The binder covers a surface of a Priestia flagellar operon protein (TIGR03826 family) where exposed aromatic and aliphatic side chains lie across short strands, loops and helices, with arginines along one edge.

Target sequence: MSQLLNCPTCGSLFIQNSFISVCNDCYKEEIAHYERIGEFIRNRDNRLLTLEEITEATGVPIPLFYKFVRKGWLQLSYLPNVYYQCEVCHQETREGRICNSCRYDFRKDLEIYEREQTLKKE

Starting binder, an 87-residue miniprotein: KTRFELMKEFQDIVYEALSIMLKSGINAEFLEEFDQISKKFNDAFSDVDFDDDDDSALEELEELNFEIKKILNKLKKEAKEKKRKKQ

Every structure and binding outcome here is computed rather than measured. Each step changes the incumbent, the best binder so far, and is judged against it.

Q: What does tryptophan in place of Phe45, in the binder's second helix, do?

A: Predicted affinity stays about level. Phenylalanine rests against the target's Tyr34 and Trp73. Tryptophan keeps Trp73, leaves Tyr34 and hydrogen-bonds to the backbone at target Lys71 and Gly72. The binder shifts, and its Met7 loses target Tyr27 and Ile31, so gains and losses may cancel. Phe45 stays.

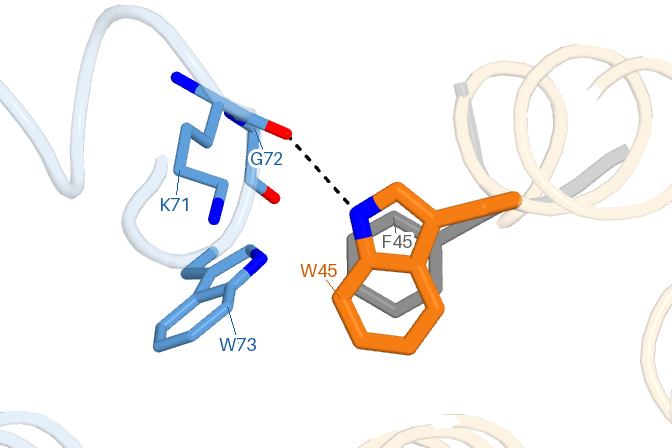
Tryptophan in place of Phe45 near target Lys71, Gly72 and Trp73, with the old binder overlaid on the new pose (old side chain gray, new orange, target residues blue). These views use one predicted model apiece and draw its polar contacts as dashes; only those that persist from model to model count as bonds in the text.

Q: What follows from phenylalanine in place of Ser38 together with leucine in place of Phe50?

A: The pair is predicted to impair binding. Ser38, in the second helix, lies against target Phe19, while Phe50 reaches from a loop to target Tyr34, Gly38, Ile41, Leu74 and Tyr78. The variant cannot be placed reliably, so its contacts are unknown and neither change can be singled out. Both are dropped.

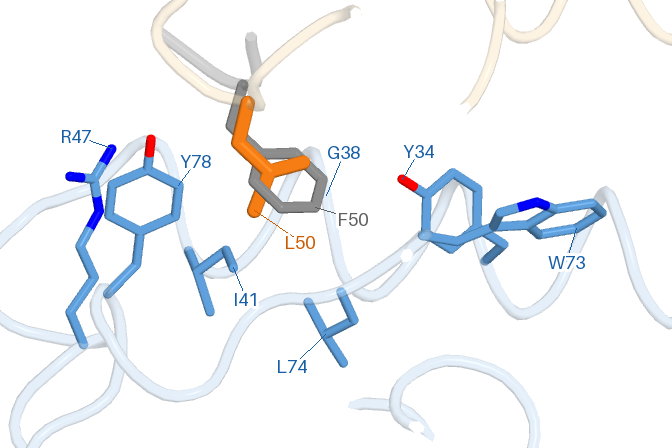
Leucine in place of Phe50, with target Tyr34, Ile41, Leu74 and Tyr78.

Q: And serine in place of Phe50, on its own?

A: Predicted affinity falls. The binding arrangement is again uncertain, but a small polar side chain probably cannot cover the largely hydrophobic patch that the ring occupies. The incumbent stands.

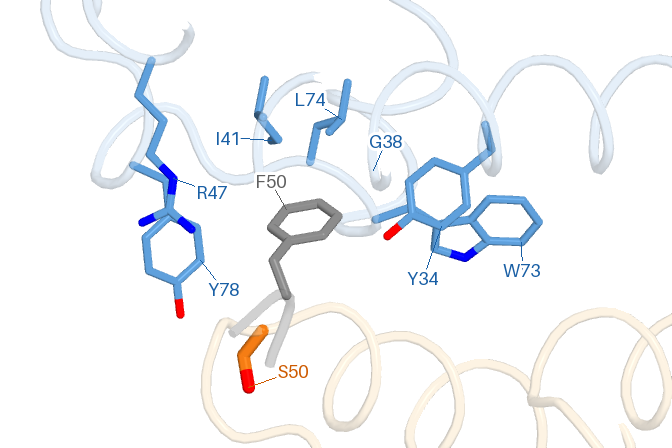
Serine in place of Phe50, overlaid on the earlier pose near target Tyr34, Ile41, Leu74 and Tyr78.

Q: How does aspartate in place of Val14, in the first helix, fare?

A: Computed binding is much the same. Valine touches target Ile20, and aspartate keeps that contact while hydrogen-bonding to target Asn17. That polar partner may offset the cost of putting a charge beside a hydrophobic group. Val14 remains.

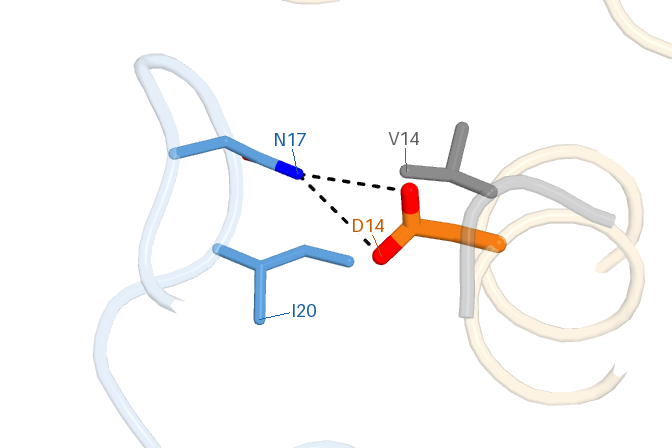
Aspartate in place of Val14, with target Asn17 and Ile20.

Q: What about isoleucine in place of Leu22 plus serine in place of Asp51?

A: The calculation disfavors the combination. Leu22, in the first helix, meets target Ile15, and Asp51, in the loop, forms a salt bridge with target Arg47. Serine cannot supply that charge, but with no dependable model of the complex the cause stays open. Neither change is kept.

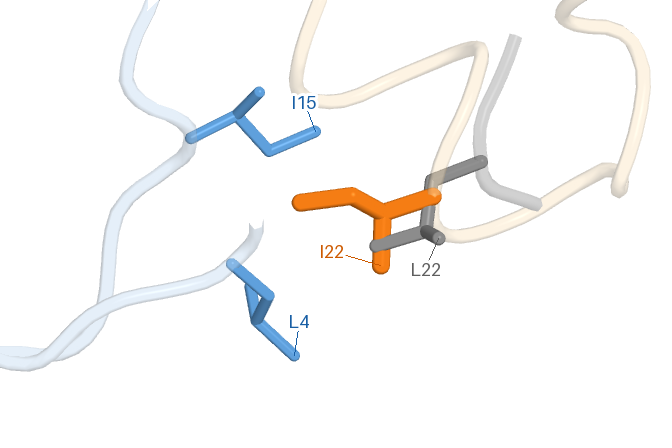
Isoleucine in place of Leu22, with target Leu4 and Ile15.

Q: What is the effect of proline in place of Ser46?

A: It is expected to reduce affinity. The serine only grazes target Lys71, Gly72, Trp73 and Gln75, and the variant's position on the target is unresolved. Proline lacks the backbone hydrogen that a helix uses, so it may distort the second helix near the loop carrying binder Phe50. It is discarded.

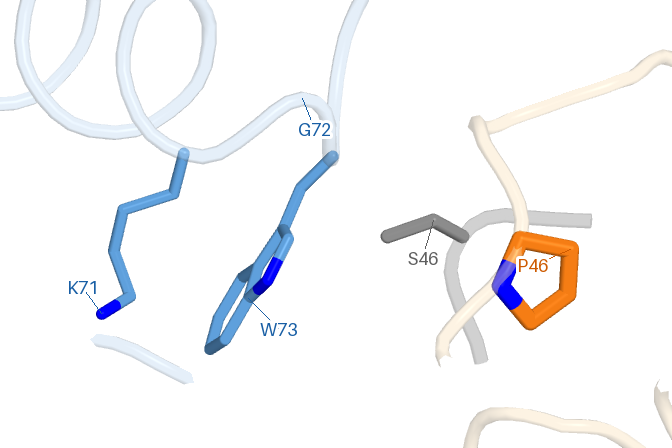
Proline in place of Ser46, with target Lys71, Gly72 and Trp73.

Q: How does histidine in place of Gln11, in the first helix, compare?

A: Predicted affinity rises. Glutamine contacts target Ile20 and Tyr27 and hydrogen-bonds to Asn24. Histidine keeps Tyr27 and exchanges the others for Phe19 and Trp73, so its flat ring plausibly suits this aromatic cluster. Binder Tyr15 also gains a hydrogen bond to the backbone of target Val22. This variant becomes the incumbent.

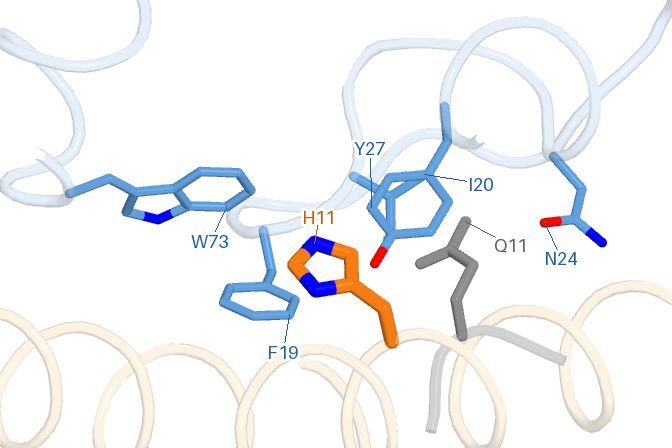
Histidine in place of Gln11, among target Phe19, Ile20, Asn24, Tyr27 and Trp73.

Q: What happens with tryptophan in place of Asn42, in the second helix?

A: The change is predicted to impair binding. Asparagine touches target Phe19 and hydrogen-bonds to Trp73 and the backbone of Lys71. Tryptophan contacts the same residues without those bonds, and binder Ser46 loses its own bond to that backbone. A compact polar group appears to fit better here, and Asn42 stays.

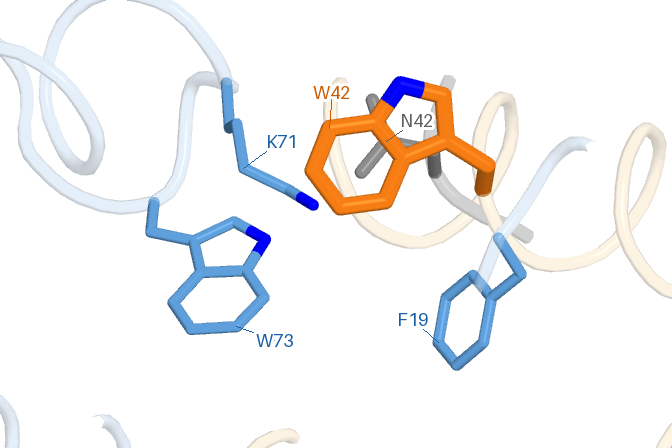
Tryptophan in place of Asn42, with target Phe19, Lys71 and Trp73.

Q: What comes of isoleucine in place of Lys8, in the first helix?

A: It is expected to enhance affinity. Lysine makes only glancing contact with target Tyr27 and Ile31, whereas isoleucine settles against Ile31 and Lys28. Likely reasons are closer hydrophobic packing and the removal of a positive charge near the target's lysine. Binder His11 also loses target Trp73 but gains Ile20 and a hydrogen bond to Asn24. Ile8 joins His11 in the incumbent.

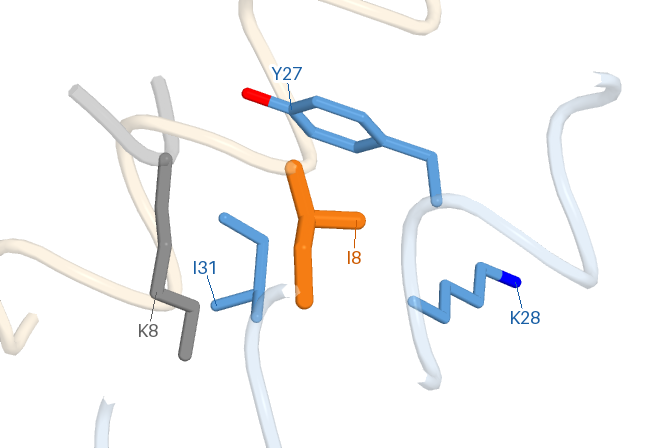
Isoleucine in place of Lys8, with target Tyr27, Lys28 and Ile31.

Q: Where does tyrosine in place of Ser38 lead?

A: Predicted affinity drops. Tyrosine retains serine's contact with target Phe19 and adds a hydrogen bond to its backbone, but binder Phe10, His11 and Val14 all lose touch with that residue. The bulky ring seems to win its own contact at the first helix's expense. Ser38 is retained.

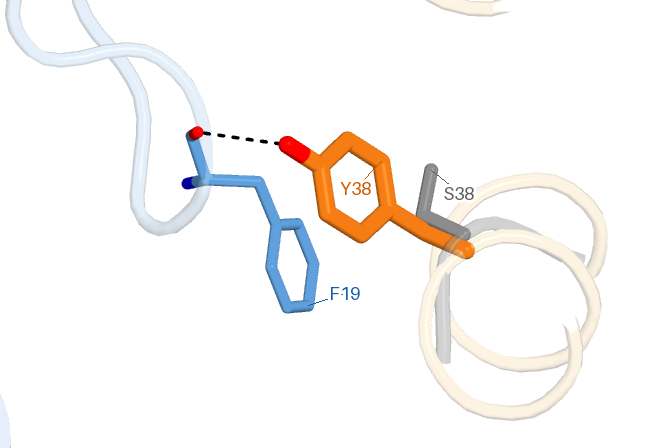
Tyrosine in place of Ser38, with target Phe19.

Q: What does serine in place of Tyr15 do to the interface?

A: The calculation shows no clear preference. From the first helix, tyrosine spreads over target Phe14, Ile15, Ile20 and Asn24, while serine offers only a hydrogen bond to Asn24. The contacts do not explain why so much packing can go at so little cost. The incumbent keeps Tyr15.

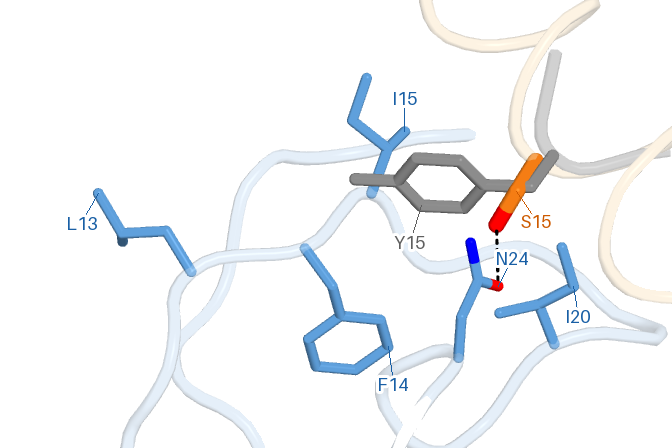
Serine in place of Tyr15, with target Phe14, Ile15, Ile20 and Asn24.

Q: What results from glutamate in place of Leu31 along with isoleucine in place of Phe50?

A: Together they are predicted to improve binding. Leu31, in the second helix, has no consistent partner in the incumbent, while glutamate hydrogen-bonds to the backbone of target Ser2. At position 50, isoleucine keeps target Ile41, gives up Tyr34, Gly38, Leu74 and a backbone bond to Arg42, and reaches Arg47 and Tyr78. A branched hydrophobic group can apparently serve here without a ring, though neither change can be credited alone. Both enter the incumbent.

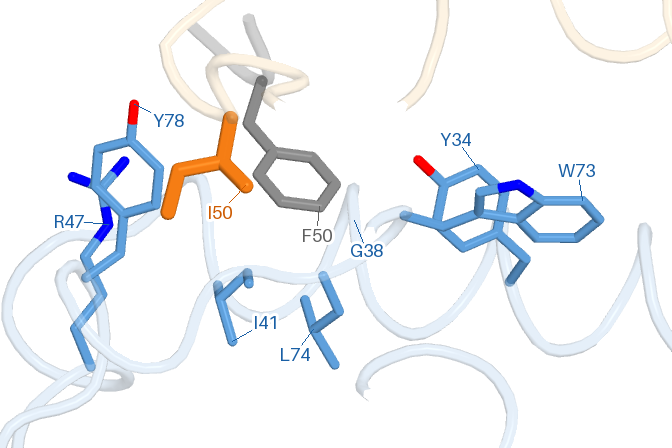
Isoleucine in place of Phe50, with target Tyr34, Ile41, Arg47, Leu74 and Tyr78.

Q: How about isoleucine in place of Leu22 with alanine in place of Ser38?

A: Predicted affinity hardly moves. Leucine now touches target Leu4 and Ile15, and isoleucine holds only Ile15. Alanine meets target Phe19 as serine does, suggesting that small size matters more there than the hydroxyl. Neither change is adopted.

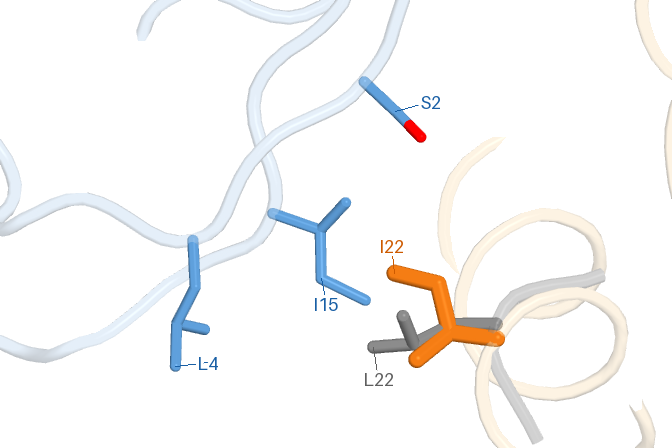
Isoleucine in place of Leu22, with target Ser2, Leu4 and Ile15.

Q: What is the outcome of valine in place of Phe4 and arginine in place of Ser38?

A: This pair is disfavored by the calculation. Phe4, in the first helix, lies across target Ile31, Tyr34 and Glu35, and the shorter valine misses Tyr34. Arginine still contacts target Phe19, but binder His11 loses both Phe19 and Asn24. Crowding at position 38 would echo the tyrosine result, yet the missing ring at position 4 could also be responsible. The incumbent is unchanged.

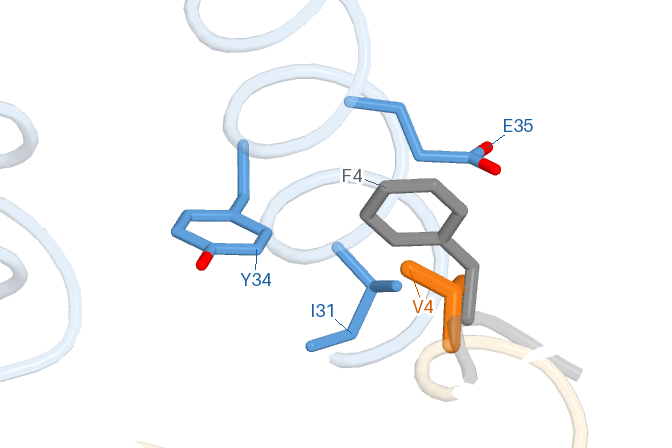
Valine in place of Phe4, with target Ile31, Tyr34 and Glu35.

Q: What does glutamate in place of Lys39, in the second helix, bring?

A: Expected affinity is essentially unaltered. Neither side chain engages the target consistently, which probably explains why reversing the charge matters little. The bond from binder Glu31 to target Ser2 disappears without evident penalty, so it may contribute little. Lys39 stays.

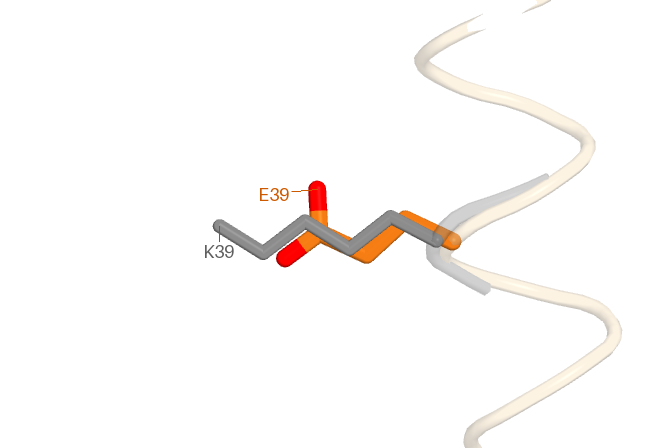
Glutamate in place of Lys39, with no target residue near enough to draw.

Q: What happens with leucine in place of Asp51?

A: Modelled binding holds roughly steady. Aspartate now forms salt bridges with target Arg44 and Arg47. Leucine instead lies against Ile41, Arg42 and Tyr78, with a backbone hydrogen bond to Arg42, while binder Ile50 moves from target Ile41 to Tyr34. Hydrophobic contact seems able to replace charge pairing here, a substitute that the earlier serine could scarcely offer. Asp51 remains.

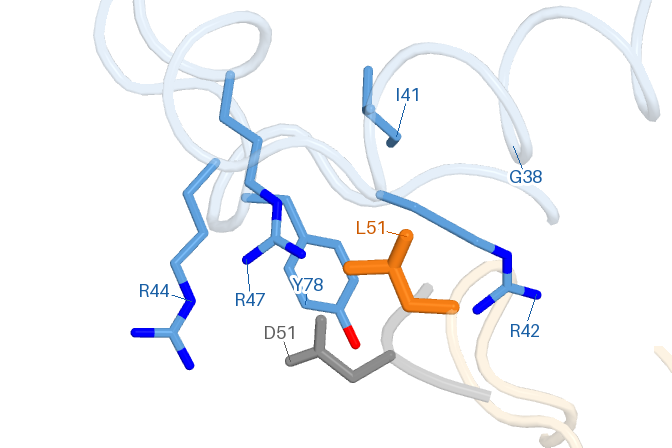
Leucine in place of Asp51, with target Ile41, Arg42, Arg44, Arg47 and Tyr78.

Q: How do leucine in place of His11 and lysine in place of Ser46 fare together?

A: Predicted affinity is about equal to the incumbent's. Leucine keeps histidine's contacts with target Phe19 and Tyr27 but loses Ile20 and the bond to Asn24, which binder Asp12 takes up. Where serine just brushes target Gly72 and Gln75, lysine rests on Gly72 and Trp73. The effects may offset each other, and neither change is carried forward.

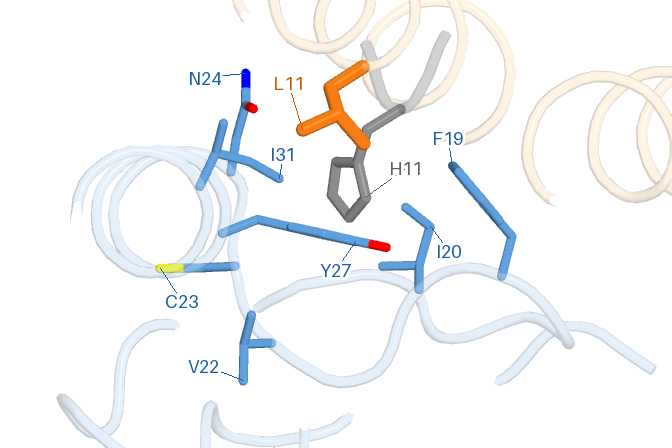
Leucine in place of His11, with target Phe19, Ile20, Asn24 and Tyr27.

The best design overall carries Ile8, His11, Glu31 and Ile50. It is predicted to bind far better than the starting binder, and its interface is modelled with confidence.

Final sequence: KTRFELMIEFHDIVYEALSIMLKSGINAEFEEEFDQISKKFNDAFSDVDIDDDDDSALEELEELNFEIKKILNKLKKEAKEKKRKKQ

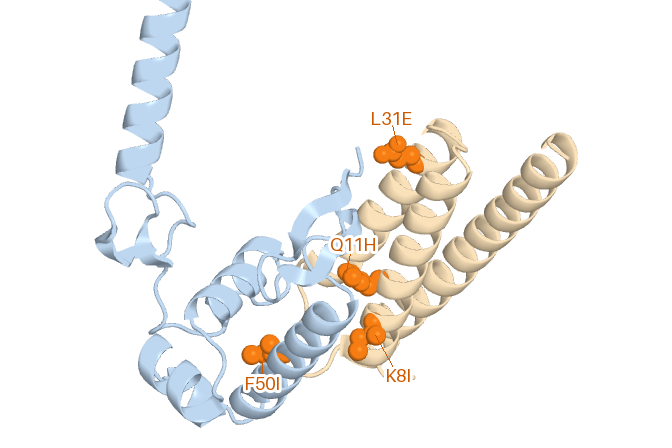
The final complex, with the target pale blue, the binder pale orange and side chains that differ from the start as orange spheres.

The predictions favor a largely hydrophobic first helix, with Phe4, Met7 and Ile8 around target Ile31, and Phe10, Val14, Tyr15, Leu18 and Leu22 continuing across target Phe19, Ile20 and Ile15. Position 11 suits histidine, which combines aromatic contact with a hydrogen bond to target Asn24. Positions 14 and 15 tolerate small polar replacements.

In the second helix, the calculations prefer a small residue at 38 beside target Phe19 and a compact hydrogen-bonding one at 42, with an aromatic at 45 against target Trp73. In the loop they favor a hydrophobic side chain at 50 near target Ile41 and Tyr78, and accept either aspartate or leucine at 51 by the target's arginines. Glu31 is favored only as part of a pair with Ile50. The choices to avoid, on these predictions, are bulk at 38 or 42, proline at 46 and serine at 50.